Engineer: This site on an EndoU nuclease-like protein from Actinomycetes mixes lysines and arginines with exposed nonpolar patches, so a binder must accommodate both charge and grease.

The target is: MAKGKAGGGLIKVAMKFLKKADFQRAKRAAPHRLEPHQLKHMLQGSAGTTHWNGLRSGPGKYGPRTGYHYRPGGQDIPGRRILPPPNKTHPSGAYDVRTQFEVDQSKAKDGSKMVWSDKKGPGGSSTFFPDHWTPQQIDGAVSGAFKNGTKNADGTWTGMGPDGLTISGRYDTNNGGIVTAFPVI

The starting antibody Fv is: VH: EVQLVQSGAEVKKPGESLKISCQAFGYNIAISSIEWIRQMPGQGLEWIGLISPMFSYTNYNENFKGQATLSADKSSSTAYLQWSSLKASDTAMYFCARNIFFDDDDDGLDYWGQGTMVTVSS VL: DVVMTQTPLSLPVTPGEPASISCTSGQSSLYDDDDADLHWYLQKPGQSPKLLIYKDSIRDSGVPDRFSGSGSGTDFTLKISRVEAEDVGVYFCSQSSQNSSTFGQGTKLEIK

Analyst: Every structure and effect on binding here is computed, not measured. H: and L: mark the binder's heavy and light chains, target residues have no prefix, and numbering is sequential along each chain.

Engineer: Does H:Asp106Pro make a stronger binder or a weaker one?

Analyst: A stronger one, by prediction, and it becomes the incumbent. The aspartate in CDR-H3 only grazes Lys120, whereas proline rests against it. That fit, and perhaps a stiffer loop, seems to outweigh losing the salt bridge between L:Asp35 and Arg65.

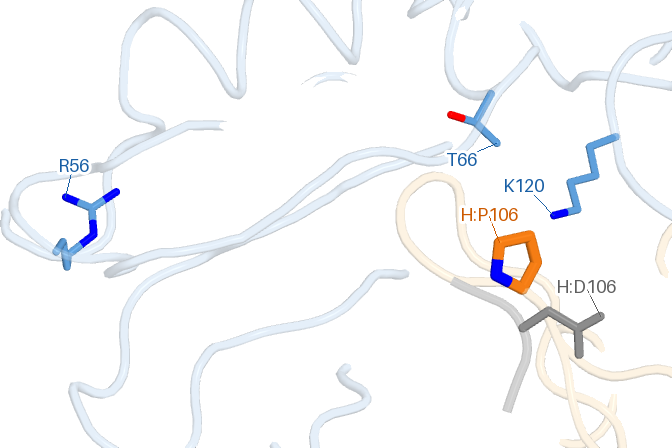
H:Asp106Pro near Lys120, with the old side chain gray, the new one orange and target residues blue. Dashes in these pictures mark polar contacts in a single prediction; some don't hold up in repeat predictions, and the text doesn't count them.

Engineer: Does H:Tyr27His/H:Met54Leu/H:Phe55Leu/L:Tyr31Trp make it stick better?

Analyst: No, predicted binding is far worse. In CDR-H2, H:Leu54 loses methionine's contact with Thr127 and the backbone hydrogen bond to Lys88. H:Leu55 reaches Pro122 but gives up Asp96, Ser126 and Thr127. Thinner packing may contribute, though no swap is isolated.

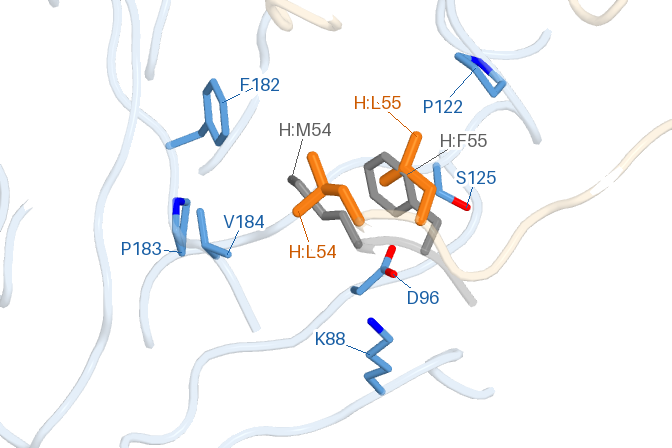
H:Met54Leu/H:Phe55Leu among Lys88, Asp96, Pro122 and Phe182.

Engineer: Assess whether H:Ile31Asn/H:Ser33Asp/H:Asp104Thr/H:Asp107Ala damages binding.

Analyst: It does; modelled binding suffers badly, and no reliable pose emerges. In the incumbent, H:Ile31 lies against Thr156 and Phe182, and H:Asp104 pairs with Arg170. Removing that nonpolar surface and that charge plausibly costs both anchors.

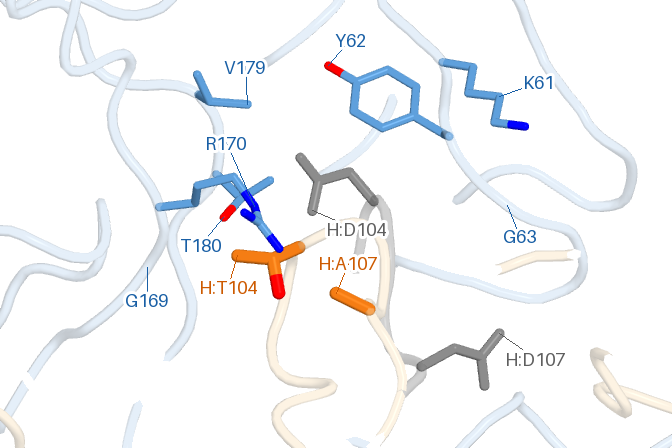
H:Asp104Thr/H:Asp107Ala overlaid on the earlier pose, near Tyr62 and Arg170.

Engineer: Is H:Tyr27Arg bad news?

Analyst: Yes, very bad news for predicted binding. This CDR-H1 tyrosine merely brushes Asn152, Asp154 and Thr156. Arginine gains a salt bridge to Asp154, but the pose shifts, parting H:Ile31 from Phe182 and breaking H:Asp103's hydrogen bond to His41. The tyrosine may help seat the loops.

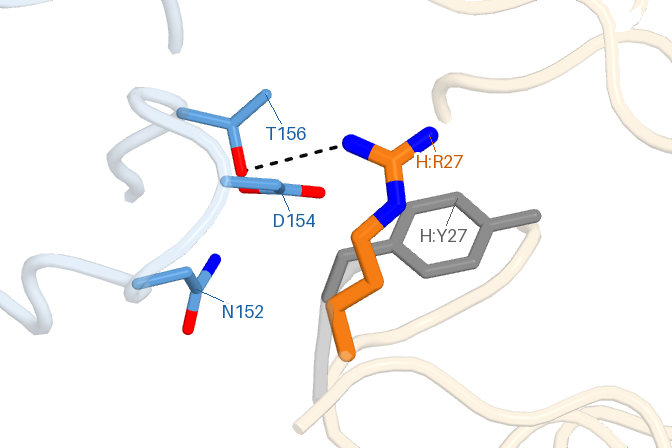
H:Tyr27Arg beside Asn152, Asp154 and Thr156.

Engineer: Is binding preserved, improved or reduced following L:Asp33Ile?

Analyst: Preserved, in the model, so the incumbent stays. This CDR-L1 position loses its hydrogen bond to Thr49 and contact with Pro64, while L:Asp35 regains Arg65, possibly in compensation.

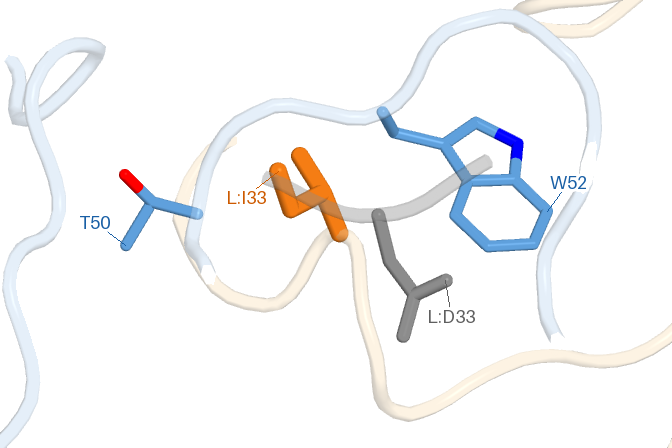
L:Asp33Ile near Thr50 and Trp52, with the old binder overlaid on the new pose.

Engineer: Is the H:Ser52Asn/H:Phe55Leu mutant stronger or weaker than the incumbent?

Analyst: Neither; it is predicted to bind equivalently and is not kept. Leucine retains only Asp96 among the ring's partners, but asparagine hydrogen-bonds to the Pro122 backbone and H:Leu50 meets that proline. These changes may cancel.

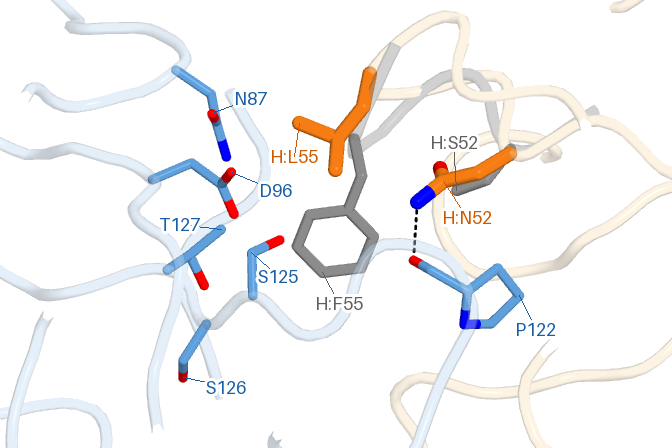
H:Ser52Asn/H:Phe55Leu near Asp96, Pro122 and Ser125.

Engineer: Does H:Ile29Phe/H:Asp107Glu improve the grip?

Analyst: Yes, computed binding improves greatly, and both swaps carry forward. Neither position steadily touches the target before or after, so direct contacts do not explain it. Elsewhere, H:Phe55 gains Pro122, H:Ile100 gains Thr156 and L:Asp35 pairs with Arg65, while some other contacts lapse. The loops may settle differently.

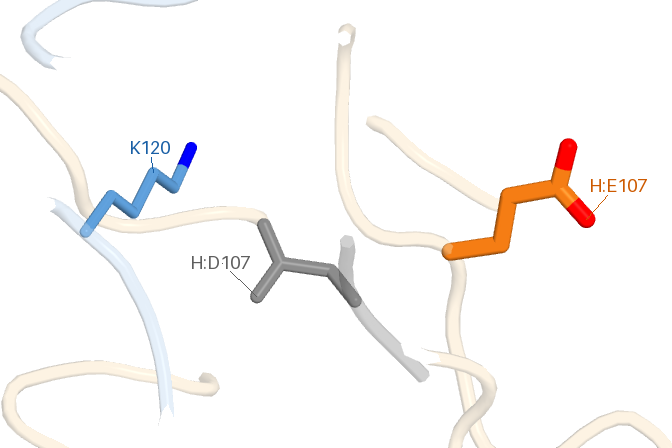
H:Asp107Glu shown with Lys120.

Engineer: Does H:Ile31Met/H:Asp105Tyr/L:Leu30Gly/L:Asp35Ser damage binding?

Analyst: It does; predicted binding suffers. Salt bridges from H:Asp105 to Lys120 and L:Asp35 to Arg65 disappear, and methionine trades Phe182 for Gly169. The new tyrosine meets Trp52 and H:Glu107 pairs with Arg56 and Arg170, apparently without repaying the losses.

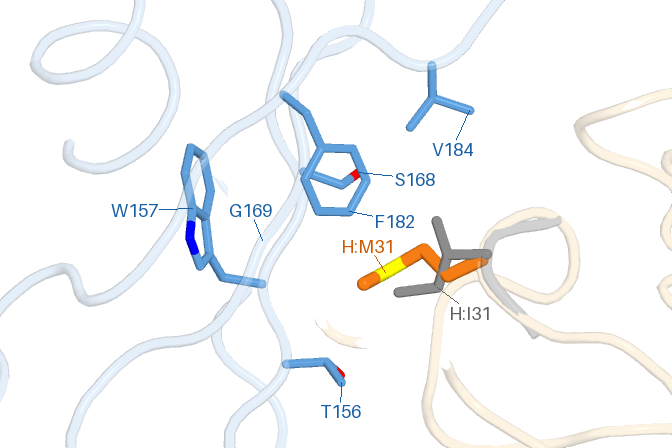
H:Ile31Met among Thr156, Ser168, Gly169 and Phe182.

Engineer: Does H:Met54Phe/L:Tyr31Asn spell trouble?

Analyst: Yes, a large predicted loss. Phenylalanine keeps Thr127 and Val184 but misses Phe182, which H:Ile31 also loses. The light-chain position moves from Ser117 to Lys107. A rigid ring may fit this patch less well than flexible methionine, though either swap could be responsible.

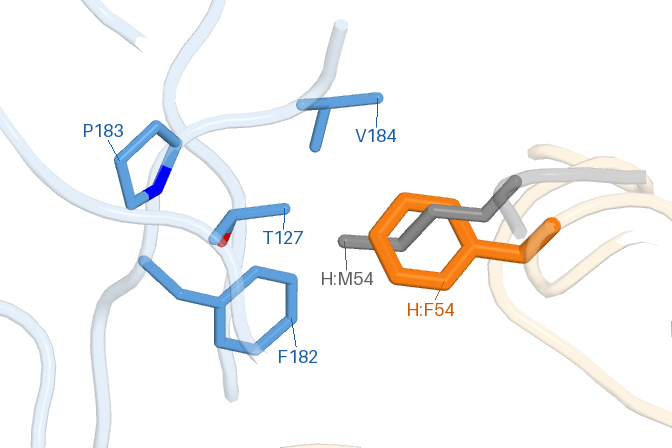
H:Met54Phe beside Thr127, Phe182 and Val184.

Engineer: Where does H:Ile31Trp leave binding: preserved, improved or reduced?

Analyst: Sharply reduced, by prediction, with no dependable pose. Isoleucine nestles among Thr156, Ser168 and Phe182, and tryptophan is probably too bulky for that space.

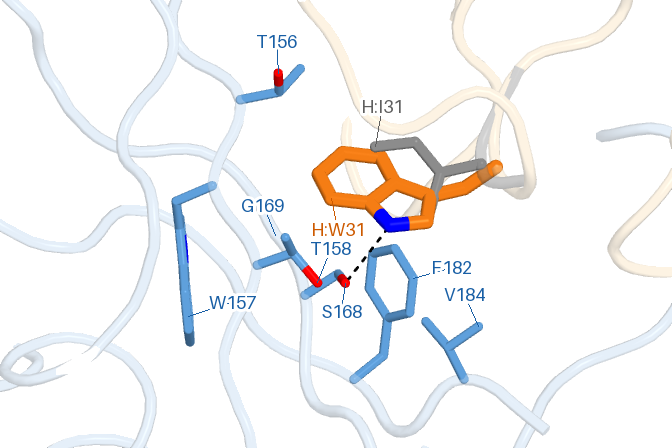
H:Ile31Trp with Thr156, Ser168 and Phe182.

Engineer: Which describes H:Asn28Leu/H:Ser33Thr/H:Met54Leu/L:Ser29His, stronger or weaker?

Analyst: Weaker, in the model. H:Leu28 exchanges a hydrogen bond to Ser168 for contact with Val184, H:Leu54 lacks methionine's reach to Phe182, and H:Phe102 leaves Thr156 and Arg170. The other swapped positions make little contact, so lost packing is a plausible cause.

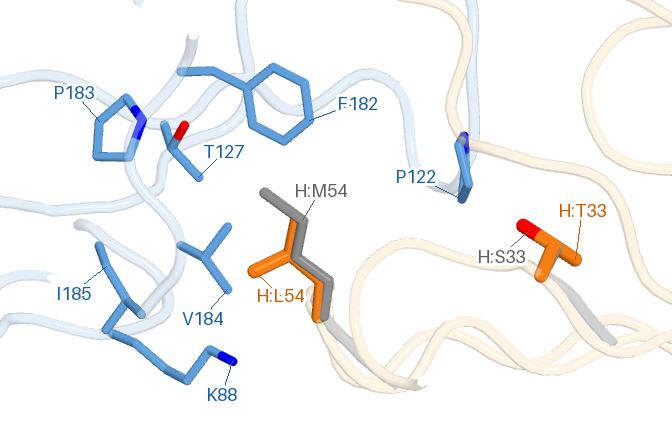
H:Ser33Thr/H:Met54Leu near Pro122, Thr127, Phe182 and Val184.

Engineer: Does H:Arg98Asn/H:Pro106Ala make the binder hold tighter?

Analyst: No, expected binding is far worse, and the binder cannot be placed with confidence. The mutant removes both the arginine that pairs with Asp154 and the proline lying against Lys120. Either loss could unsettle CDR-H3.

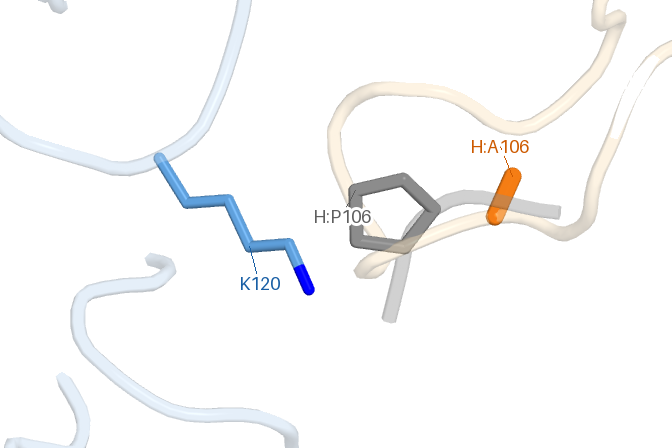
H:Pro106Ala shown with Lys120.

Engineer: Assess whether H:Asn28Leu/H:Phe55His/H:Tyr57Phe/H:Ile100Leu harms binding.

Analyst: It doesn't; predicted binding improves, making this mutant the incumbent. Histidine stays against Asp96 and Ser125 and adds a hydrogen bond to Asp96, which phenylalanine's ring cannot offer. H:Leu28 again trades Ser168 for nonpolar Val184. H:Phe57 keeps Pro122 and Gly123, H:Leu100 keeps Thr156, and the H:Pro53 backbone now bonds to Lys88. The credit belongs to the set.

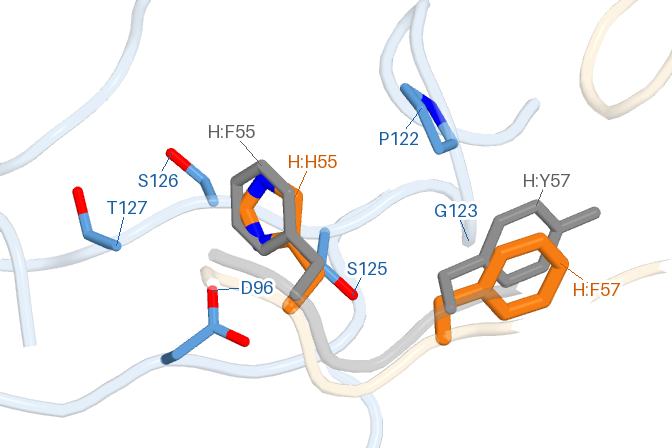
H:Phe55His/H:Tyr57Phe beside Asp96, Pro122, Gly123 and Ser125.

Engineer: Is H:Ser56Asp/H:Phe57Tyr/H:Phe101Trp/L:Asp34Gly bad news?

Analyst: Neither good nor bad for computed binding, so it is not kept. H:Asp56 forms a salt bridge with Lys88, and tryptophan covers Gly121 as well as Pro122, but L:Gly34 loses the hydrogen bond to Thr49. The gains may be small or offset.

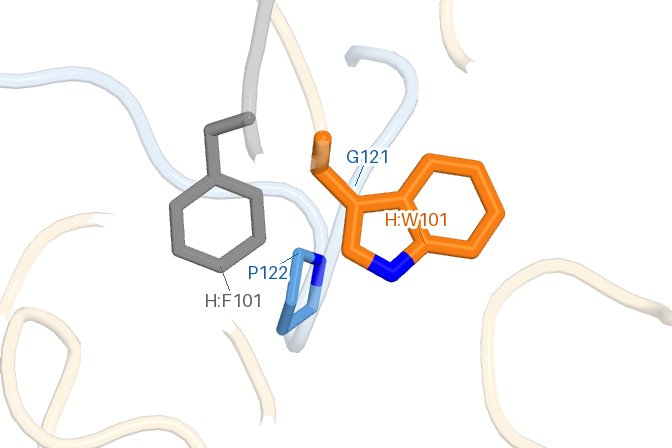
H:Phe101Trp beside Gly121 and Pro122.

Engineer: Is binding preserved, improved or reduced after H:Gly26Glu/H:Tyr27Asp/H:Phe57Tyr/L:Lys55Glu?

Analyst: Greatly reduced, by prediction. L:Glu55 gains a salt bridge to Lys61, but H:Val2 loses Asp154, and both H:Leu28 and H:Met54 leave Val184. The new CDR-H1 acids may be repelled by Asp154, and the loop may again miss its tyrosine.

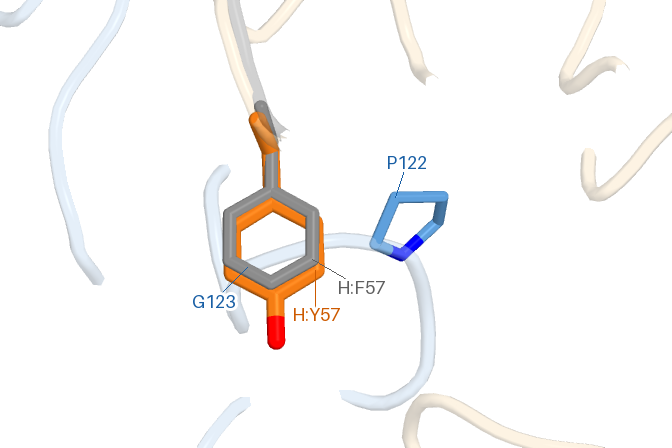
H:Phe57Tyr beside Pro122 and Gly123.

Engineer: Is H:Tyr27Asn/H:Asp103Asn a stronger binder or a weaker one?

Analyst: A far weaker one, as modelled. H:Asp103 hydrogen-bonds to His41, Gly67 and His69 and forms a salt bridge with Lys119. Neutral asparagine still touches His69 and Phe182, but replaces that network with hydrogen bonds to Lys119. The charge probably matters, though losing H:Tyr27 confounds the comparison.

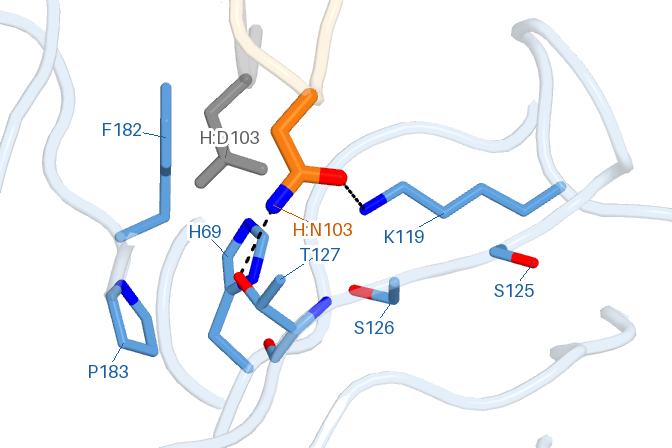
H:Asp103Asn near His69, Lys119 and Phe182, with the old binder overlaid on the new pose.

Engineer: Does H:Phe101Ile/H:Asp105Gln/L:Leu30Ala/L:Asp33Tyr make it stick better?

Analyst: No, predicted binding stays roughly level, and the incumbent stands. The smaller H:Ile101 and L:Ala30 let go of Pro122 and Lys109 respectively. L:Tyr33 may compensate, lying against Val103, Gln105 and Ala108 while its backbone bonds to Arg65.

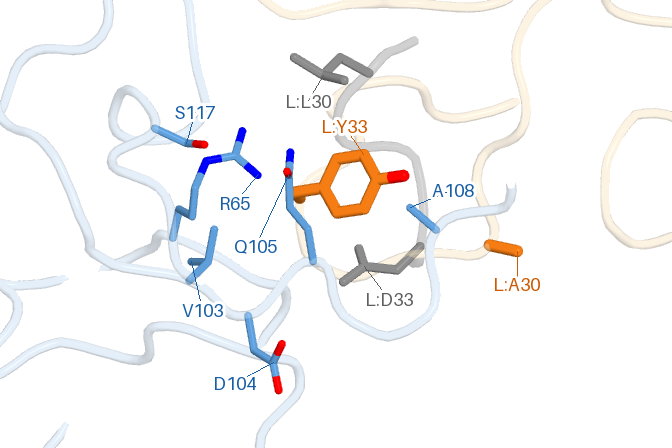
L:Leu30Ala/L:Asp33Tyr near Arg65, Val103, Gln105 and Ala108, with the old binder overlaid on the new pose.

Engineer: Which design is best overall?

Analyst: The one carrying H:Asn28Leu/H:Ile29Phe/H:Phe55His/H:Tyr57Phe/H:Ile100Leu/H:Asp106Pro/H:Asp107Glu. It is predicted to bind far better than the start, with a confidently modelled interface.

Its sequence is: VH: EVQLVQSGAEVKKPGESLKISCQAFGYLFAISSIEWIRQMPGQGLEWIGLISPMHSFTNYNENFKGQATLSADKSSSTAYLQWSSLKASDTAMYFCARNLFFDDDPEGLDYWGQGTMVTVSS VL: DVVMTQTPLSLPVTPGEPASISCTSGQSSLYDDDDADLHWYLQKPGQSPKLLIYKDSIRDSGVPDRFSGSGSGTDFTLKISRVEAEDVGVYFCSQSSQNSSTFGQGTKLEIK

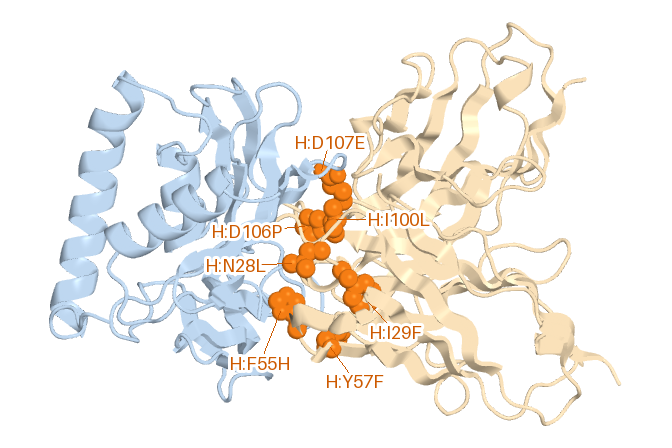
The final complex, with the target pale blue, the binder pale orange and side chains that differ from the start as orange spheres.

Engineer: What does this target want from a binder?

Analyst: The predictions favor acids facing its basic residues: H:Asp103 at Lys119 and the histidines, H:Asp104 at Arg170, L:Asp35 at Arg65 and L:Asp37 at Lys120. H:Arg98 supplies the opposite charge for Asp154, and H:Pro106 suits the flank of Lys120.

Around Phe182 and Val184, they favor medium-sized nonpolar side chains, namely H:Leu28, H:Ile31 and H:Met54. Aromatic rings cover Pro122, and H:His55 offers Asp96 a hydrogen bond. They also favor H:Phe29 with H:Glu107, although neither holds the target directly.

They disfavor great bulk at H:Ile31 and every tested replacement of H:Tyr27, even one that adds a salt bridge. Mutants that replace H:Met54 or neutralize H:Arg98, H:Asp103 or H:Asp104 also fare poorly, though that evidence comes only from combined swaps.